Fitting a nanobody to an OmpA family protein

A site that mixes oily side chains with charged ones poses a chemical problem: a binder must cover the nonpolar surface without stranding polar groups away from water. Our target, an OmpA family protein from Paracidovorax, offers such a mixture across a helix, strands and loops. The binder is a 117-residue nanobody. All structures and binding effects below come from computation, and none has been measured.

Target sequence: MPEDGTIAEFTGTDATLPPEALALLDVVAADKSSATQRWEIKGYSDRKAVKNAREVALARALAVRKELVARGIPTQNLRVMYSTAQEREAVTVLPR

Starting nanobody: QVQLQESGGGLVQAGGSLRLSCAASGSLSSAYRLGWYRQAPGKQRELVAVIFFDRKGAADSVKGRFTISRDNAKNTVYLQMDSLRPEDTAVYYCNAGTRGGRGSNYWGQGTQVTVSS

Predicted starting complex, target first:
């Protein structure tokens, strides 16, 4: 497991980003020195624990994408991914 | 795993400066997130400054006044606080998020900073 990059952890089917997560996204978006920096956004929800895990995982990733776009990150620099194969309720941002 | 210990807090007059240190018991080179948070009485803990994948940032309320830095050789994170104001009075906590596994999230016990007018 090389890098984590956790922005938020969740319970149940929640996808609402807490204030601490928004503050981290401010930092991600504040460094304008790398206009070409790409980011991988990955949402997680365990399909063994959550009925609609794929939808939940994607919603978490899209919530982060929405906030980064609002903060000025170009959409071509953002890749949205999800996983339902892990026992994890989270969303991550990794530089690529 | 990693234990964090803050130091450098104290009483300082408004307009003054203070440098907080956070010593780690293990290597910080694996950390994707290193941060300083603060909590004033009756308020929720808030982010002050952070290094996230080597990108530095600070909350708007302290931007330009507080600077986060790290010294990997000393396994130490610093918060340089300049132009201090009474509203900066709080307990300051060091935080680290390390790679590998979920929930690798470490907090120090905090150091008090009191800014008198």
């Amino acid at each position: 497991m090389p890098e984590d990059g956790t922005i938020a952890e969740f319970t149940g089917t929640d996808a609402t980003l807490p204030p601490e997560a928004l503050a981290l996204l401010d930092v991600v978006a504040a460094d304008k020195s790398s206009a070409t920096q790409r980011w991988e956004i990955k949402g997680y929800s365990d399909r063994k624990a959550v009925k609609n895990a794929r939808e939940v995982a994607l919603a978490r990733a899209l919530a982060v994408r929405k906030e980064l776009v609002a903060r000025g990150i170009p959409t071509q620099n953002l890749r949205v991914m999800y996983s339902t194969a892990q026992e994890r309720e989270a969303v991550t941002v990794l530089p690529r | 795993q990693v234990q964090l210990q803050e130091s450098g807090g104290g009483l300082v007059q408004a307009g003054g400066s203070l440098r907080l240190s956070c010593a780690a018991s293990g290597s910080l080179s694996s950390a994707y997130r290193l941060g300083w948070y603060r909590q004033a009485p009756g308020k929720q803990r808030e982010l002050v400054a952070v290094i996230f994948f080597d990108r530095k940032g600070a909350a708007d309320s302290v931007k330009g006044r507080f600077t986060i830095s790290r010294d990997n050789a000393k396994n130490t994170v610093y918060l340089q606080m300049d132009s201090l104001r009474p509203e900066d009075t709080a307990v300051y906590y060091c935080n680290a998020g390390t790679r590998g596994g979920r929930g690798s999230n470490y907090w120090g016990q905090g150091t008090q900073v009191t800014v008198s007018s």

Numbering runs sequentially along each chain, not by an antibody scheme. Substitutions are always in the binder, whose three variable loops are CDR1, CDR2 and CDR3. Each variant is built on the best design so far and compared with it.

1. F53P replaces a CDR2 phenylalanine that lies against target G5, L94 and P95. The predicted effect on binding is strongly unfavorable, and the starting design stays. No reliable bound arrangement emerges. Proline removes a broad nonpolar ring and constrains the backbone, and either could explain the loss.

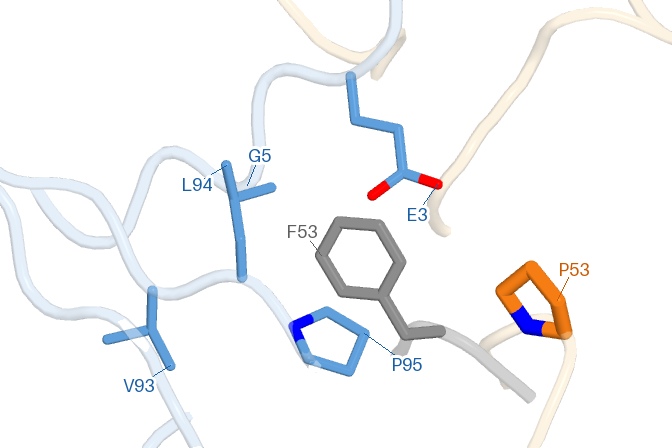
F53P laid onto the earlier pose near target G5, L94 and P95, with the old side chain gray, the new one orange and target residues blue. Dashes in these pictures mark polar contacts in a single prediction; a bond that most other predictions lack is treated as absent in the text.

2. V50P and F52Y alter CDR2, where valine touches target L24 and V27, and phenylalanine touches G5, I7, L24 and V28. Together they lower predicted affinity and are dropped. P50 keeps the valine's partners, while Y52 keeps I7 and V28 and hydrogen bonds to the backbone of G5 and V93. Those bonds may not repay the cost of burying a hydroxyl, but the proline could equally be responsible.

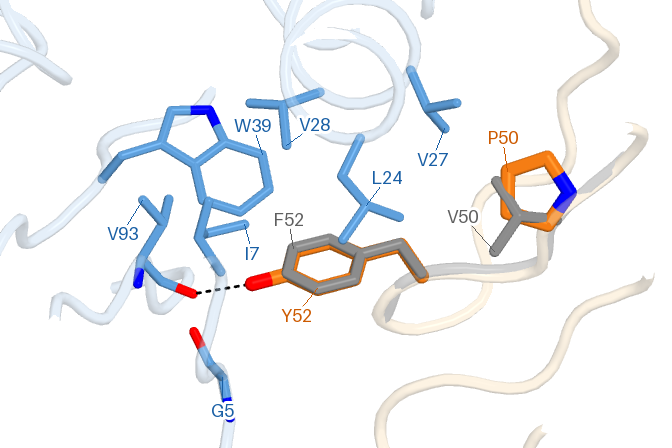
V50P and F52Y with target G5, I7, L24, V27, V28 and V93.

3. G57A adds a methyl group to a CDR2 glycine that only grazes target V27. This binder is predicted to stick less well than the best design so far, so glycine stays. Alanine does rest against V27, so the new contact does not explain the result. The loop may need glycine's backbone freedom.

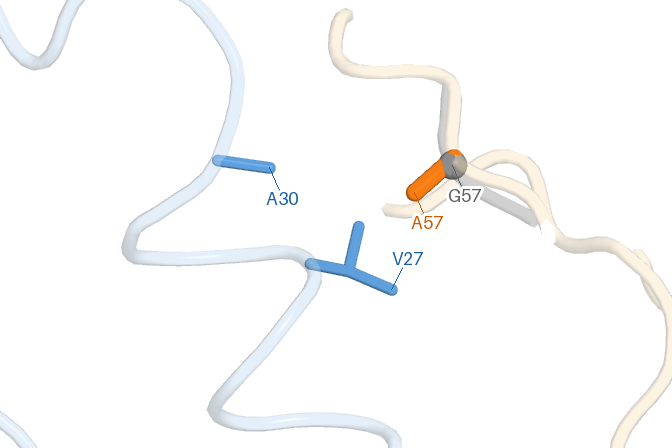
G57A beside target V27 and A30.

4. Y32K replaces the CDR1 tyrosine lying on target D4 and G5. The computed effect is unfavorable, and the substitution is set aside. Lysine touches E3 instead, and binder R33 gains a salt bridge to target D4. Even beside acidic residues, a flexible cation seems a poor substitute for a flat ring.

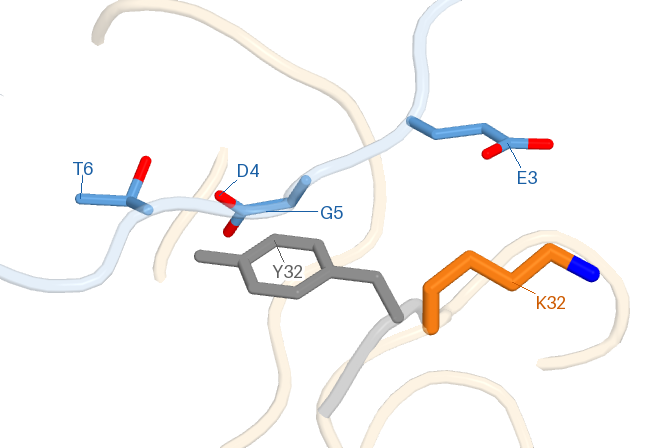
Y32K beside target E3, D4, G5 and T6.

5. G57E puts an acid in place of the glycine skimming target V27. Predicted affinity falls sharply, and glycine is retained. The model finds no convincing pose. As with alanine, the loop may resist having a side chain here, and a negative charge near target D31 could add to the cost.

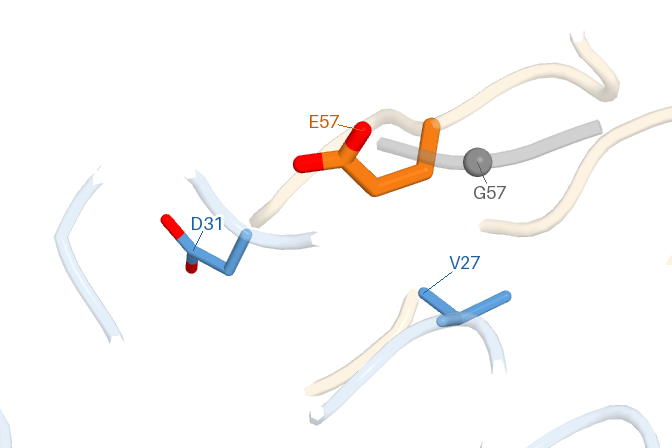
G57E near target V27 and D31.

6. Y32W enlarges the ring resting on target D4 and G5. This binder is expected to hold the target more tightly, and it becomes the best design so far. Tryptophan keeps both contacts and extends to T6, probably because its larger face covers more of the loop. Binder Y37 gains a hydrogen bond to target E20, while binder R55 loses its salt bridge to target D31.

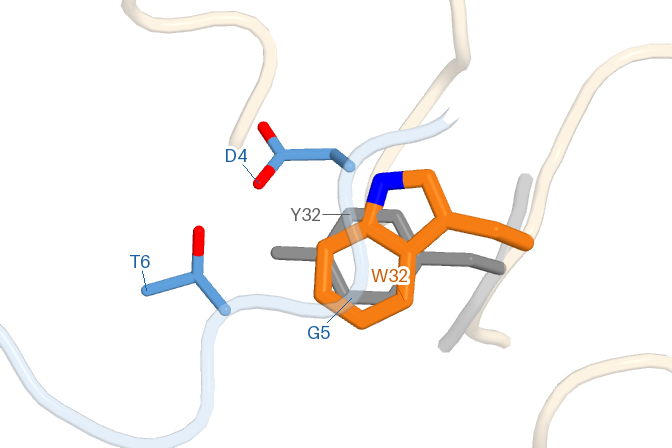
Y32W against target D4, G5 and T6.

7. R33E reverses the charge of a CDR1 residue that now just brushes target T6. The modelled effect is unfavorable, so arginine stays. Glutamate touches L24, but the hydrogen bond from binder Y37 to target E20 disappears. An added negative charge plausibly suits this acidic surface poorly.

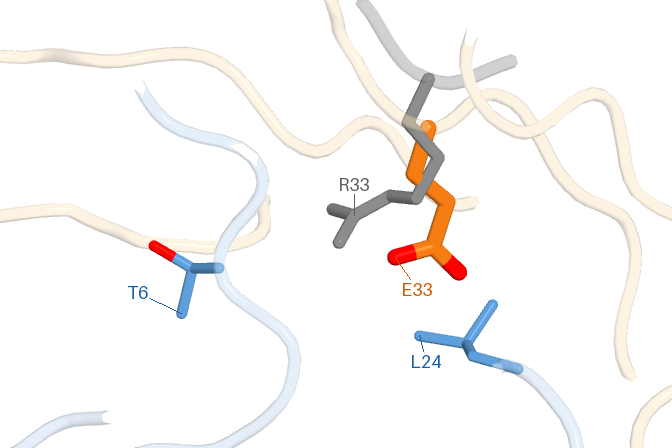
R33E with target T6 and L24.

8. W32T and F52I replace two rings with smaller, branched side chains. The tryptophan covers target D4, G5 and T6, and the phenylalanine meets G5, I7 and V28. The pair greatly lowers predicted affinity and is discarded. No dependable pose remains. Lost packing area is a likely cause, though we cannot divide it between the positions.

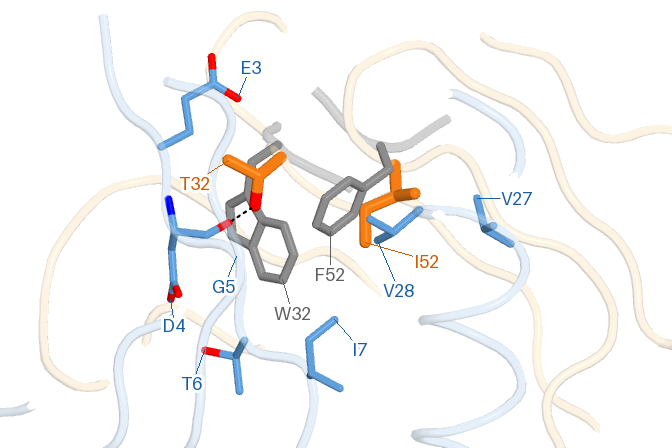
W32T and F52I with target D4, G5, T6, I7 and V28.

9. R99Y changes a CDR3 arginine that makes only glancing contact with target P2. The variant is predicted to bind more weakly than the best design so far and is not kept. Tyrosine settles against P2, so the contacts offer no explanation. Losing a positive charge near the target's acidic N-terminal loop may outweigh the added packing.

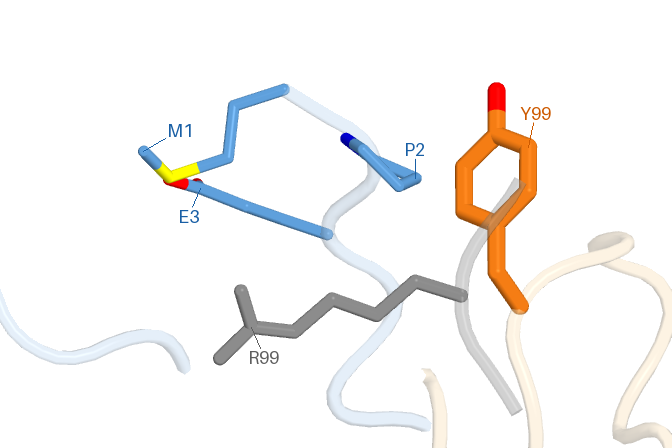
R99Y beside target M1, P2 and E3.

10. S30K changes a CDR1 serine with no lasting target contact, and F53H changes the ring on target G5, L94 and P95. The combination is computed to be unfavorable, and neither is adopted. K30 also finds no steady partner. H53 keeps L94 and P95 and hydrogen bonds to the V93 backbone, but loses G5. A smaller, more polar ring may fit this patch less well, although the lysine's effect is not separated out.

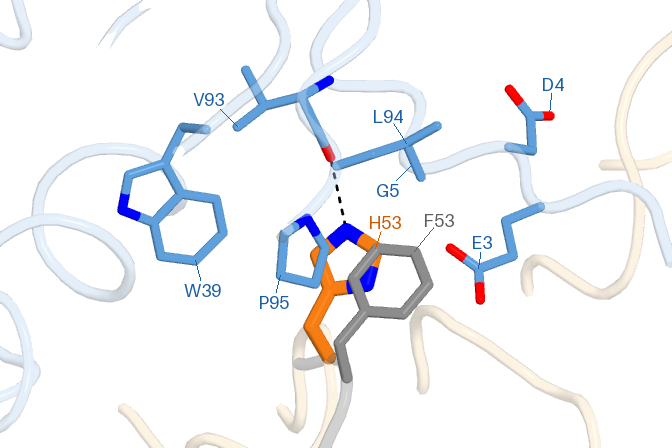
F53H with target G5, V93, L94 and P95.

11. F52T and F53Y add hydroxyls where one phenylalanine meets target G5, I7 and V28 and the other meets G5, L94 and P95. Expected affinity drops steeply, and both phenylalanines stay. The complex cannot be modelled with confidence. Shrinking position 52 or making either position more polar could disrupt the nonpolar center of the interface.

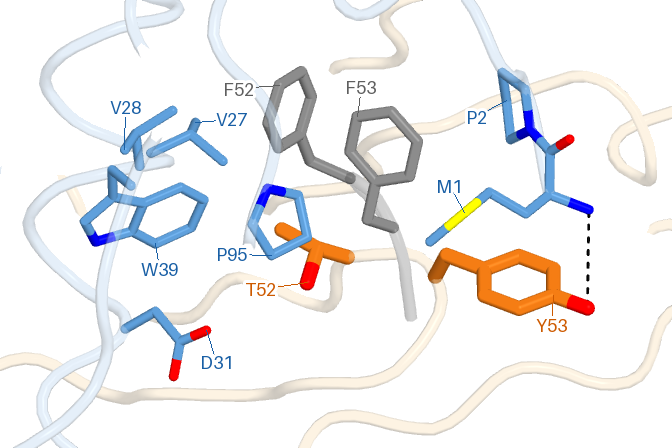
F52T and F53Y with target V27, V28, W39 and P95.

12. V50Y enlarges the valine on target L24 and V27, while F53E puts an acid where a ring meets G5, L94 and P95. This binder is predicted to stick far less well, and the pair is rejected. No trustworthy pose is found. Tyrosine may crowd the helix, and glutamate would be costly to bury against nonpolar residues.

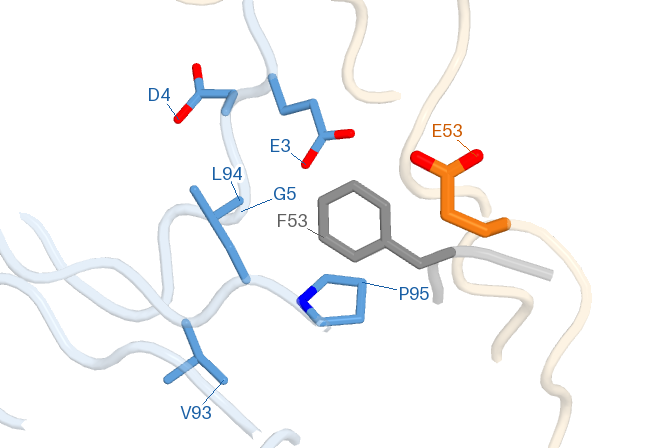
F53E laid onto the earlier pose near target G5, L94 and P95.

13. F53Q swaps the ring on target G5, L94 and P95 for an amide, and A58F enlarges a CDR2 alanine with no consistent target contact. The predicted effect is strongly unfavorable, so both are left behind. The binding pose is uncertain. Glutamine probably cannot replace the ring's packing, but the bulk at 58 may also interfere.

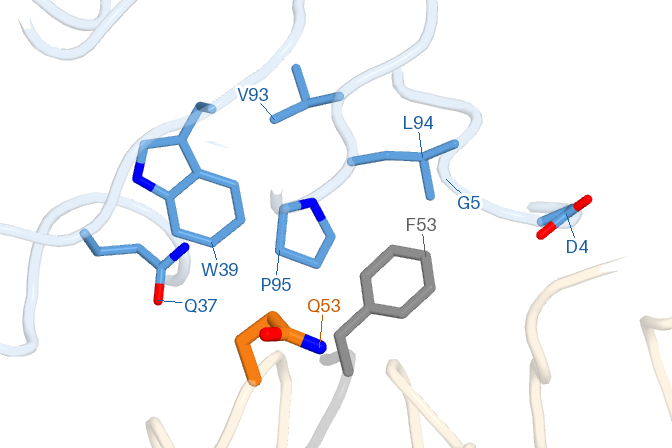
F53Q near target G5, W39, L94 and P95.

14. W32Y restores tyrosine where tryptophan covers target D4, G5 and T6, and F52L replaces the ring on G5, I7 and V28. The pair sharply reduces computed affinity and is not carried forward. Y32 touches D4 and G5 and hydrogen bonds to the T6 backbone, while L52 lies on L24 and V27 instead of the ring's partners. Undoing Y32W presumably explains part of the loss, and leucine's failure to reach I7 and V28 may add to it.

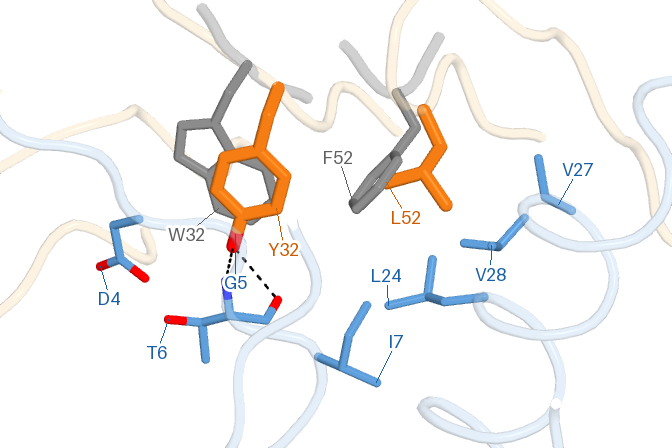
W32Y and F52L with target D4, G5, T6, I7, L24, V27 and V28.

15. K56S in CDR2 and G97R in CDR3 change two residues without steady target contacts. This binder is predicted to grip the target better, and it becomes the best design so far, carrying both alongside W32. S56 only grazes target V27, and R97 only grazes E20. Such light contacts explain little. Moving a positive charge toward E20 may help, but neither substitution can be credited alone.

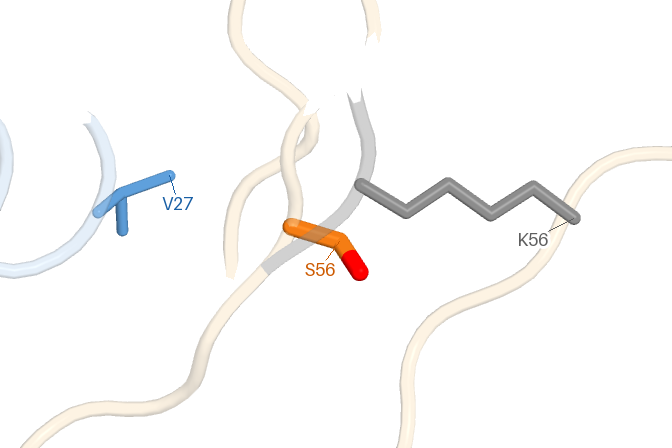
K56S beside target V27.

16. R55M replaces a CDR2 arginine resting on target V27 and W39, and R102K changes a CDR3 arginine that brushes M1. The modelled effect is very unfavorable, and both arginines stay. M55 touches D31, S33, S34, Q37 and W39 but leaves V27, and K102 has no stable contact. Methionine may be ill suited to these mostly polar neighbors, though the lysine could contribute too.

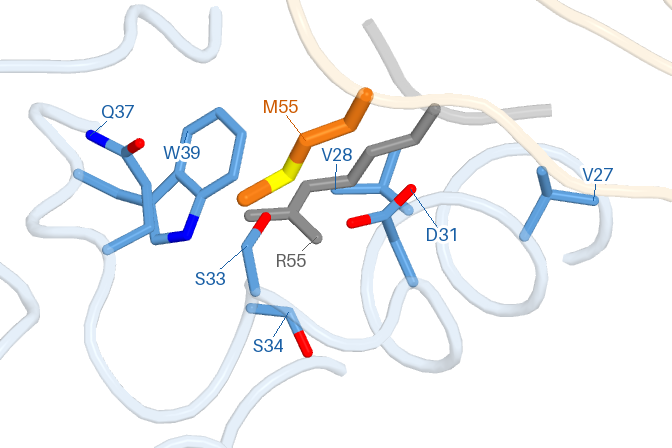
R55M with target V27, D31, S33, S34, Q37 and W39.

17. F53L replaces the ring on target G5, L94 and P95, and R99S removes an arginine that now forms a salt bridge with D4. Together they lower predicted affinity, so neither is kept. The pose shifts, L53 holds G5 and L94 but loses P95, and S99 merely skims P2. Reduced packing and the missing salt bridge are both plausible causes.

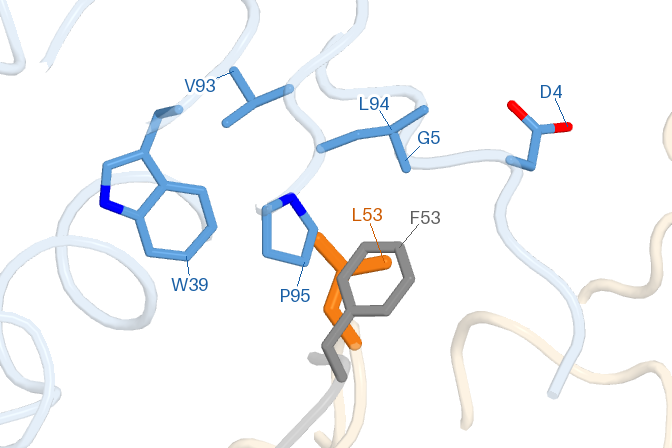
F53L with target G5, L94 and P95.

The best design overall is variant 15, which carries Y32W, K56S and G97R. It is predicted to bind far better than the starting nanobody, and its interface is modelled with confidence.

Final nanobody: QVQLQESGGGLVQAGGSLRLSCAASGSLSSAWRLGWYRQAPGKQRELVAVIFFDRSGAADSVKGRFTISRDNAKNTVYLQMDSLRPEDTAVYYCNARTRGGRGSNYWGQGTQVTVSS

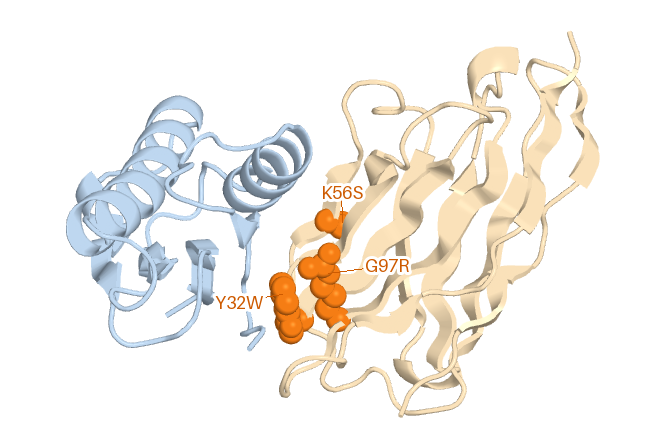
The final complex, with the target pale blue, the binder pale orange and side chains that differ from the start as orange spheres.

What does this target want? The predictions favor a nonpolar core in CDR2: binder V50 on target L24 and V27, F52 on G5, I7 and V28, and F53 on G5, L94 and P95. Every variant that alters these three fares worse, though only F53P is tested alone. At binder position 32 they favor a broad aromatic ring, with tryptophan covering the target loop from E3 to T6.

Around that core, the predictions favor arginines. Binder R33 pairs with target E20, which also hydrogen bonds to binder Y37. Binder R99 pairs with target D4, and binder R55 lies on target V27 and W39. Glycine is preferred at 57, and S56 and R97 are supported as a pair. The models argue against shrinking the core rings or making them polar, adding acids at 33 or 57, and trading away the arginines for extra contacts, since a new contact alone does not ensure stronger predicted binding.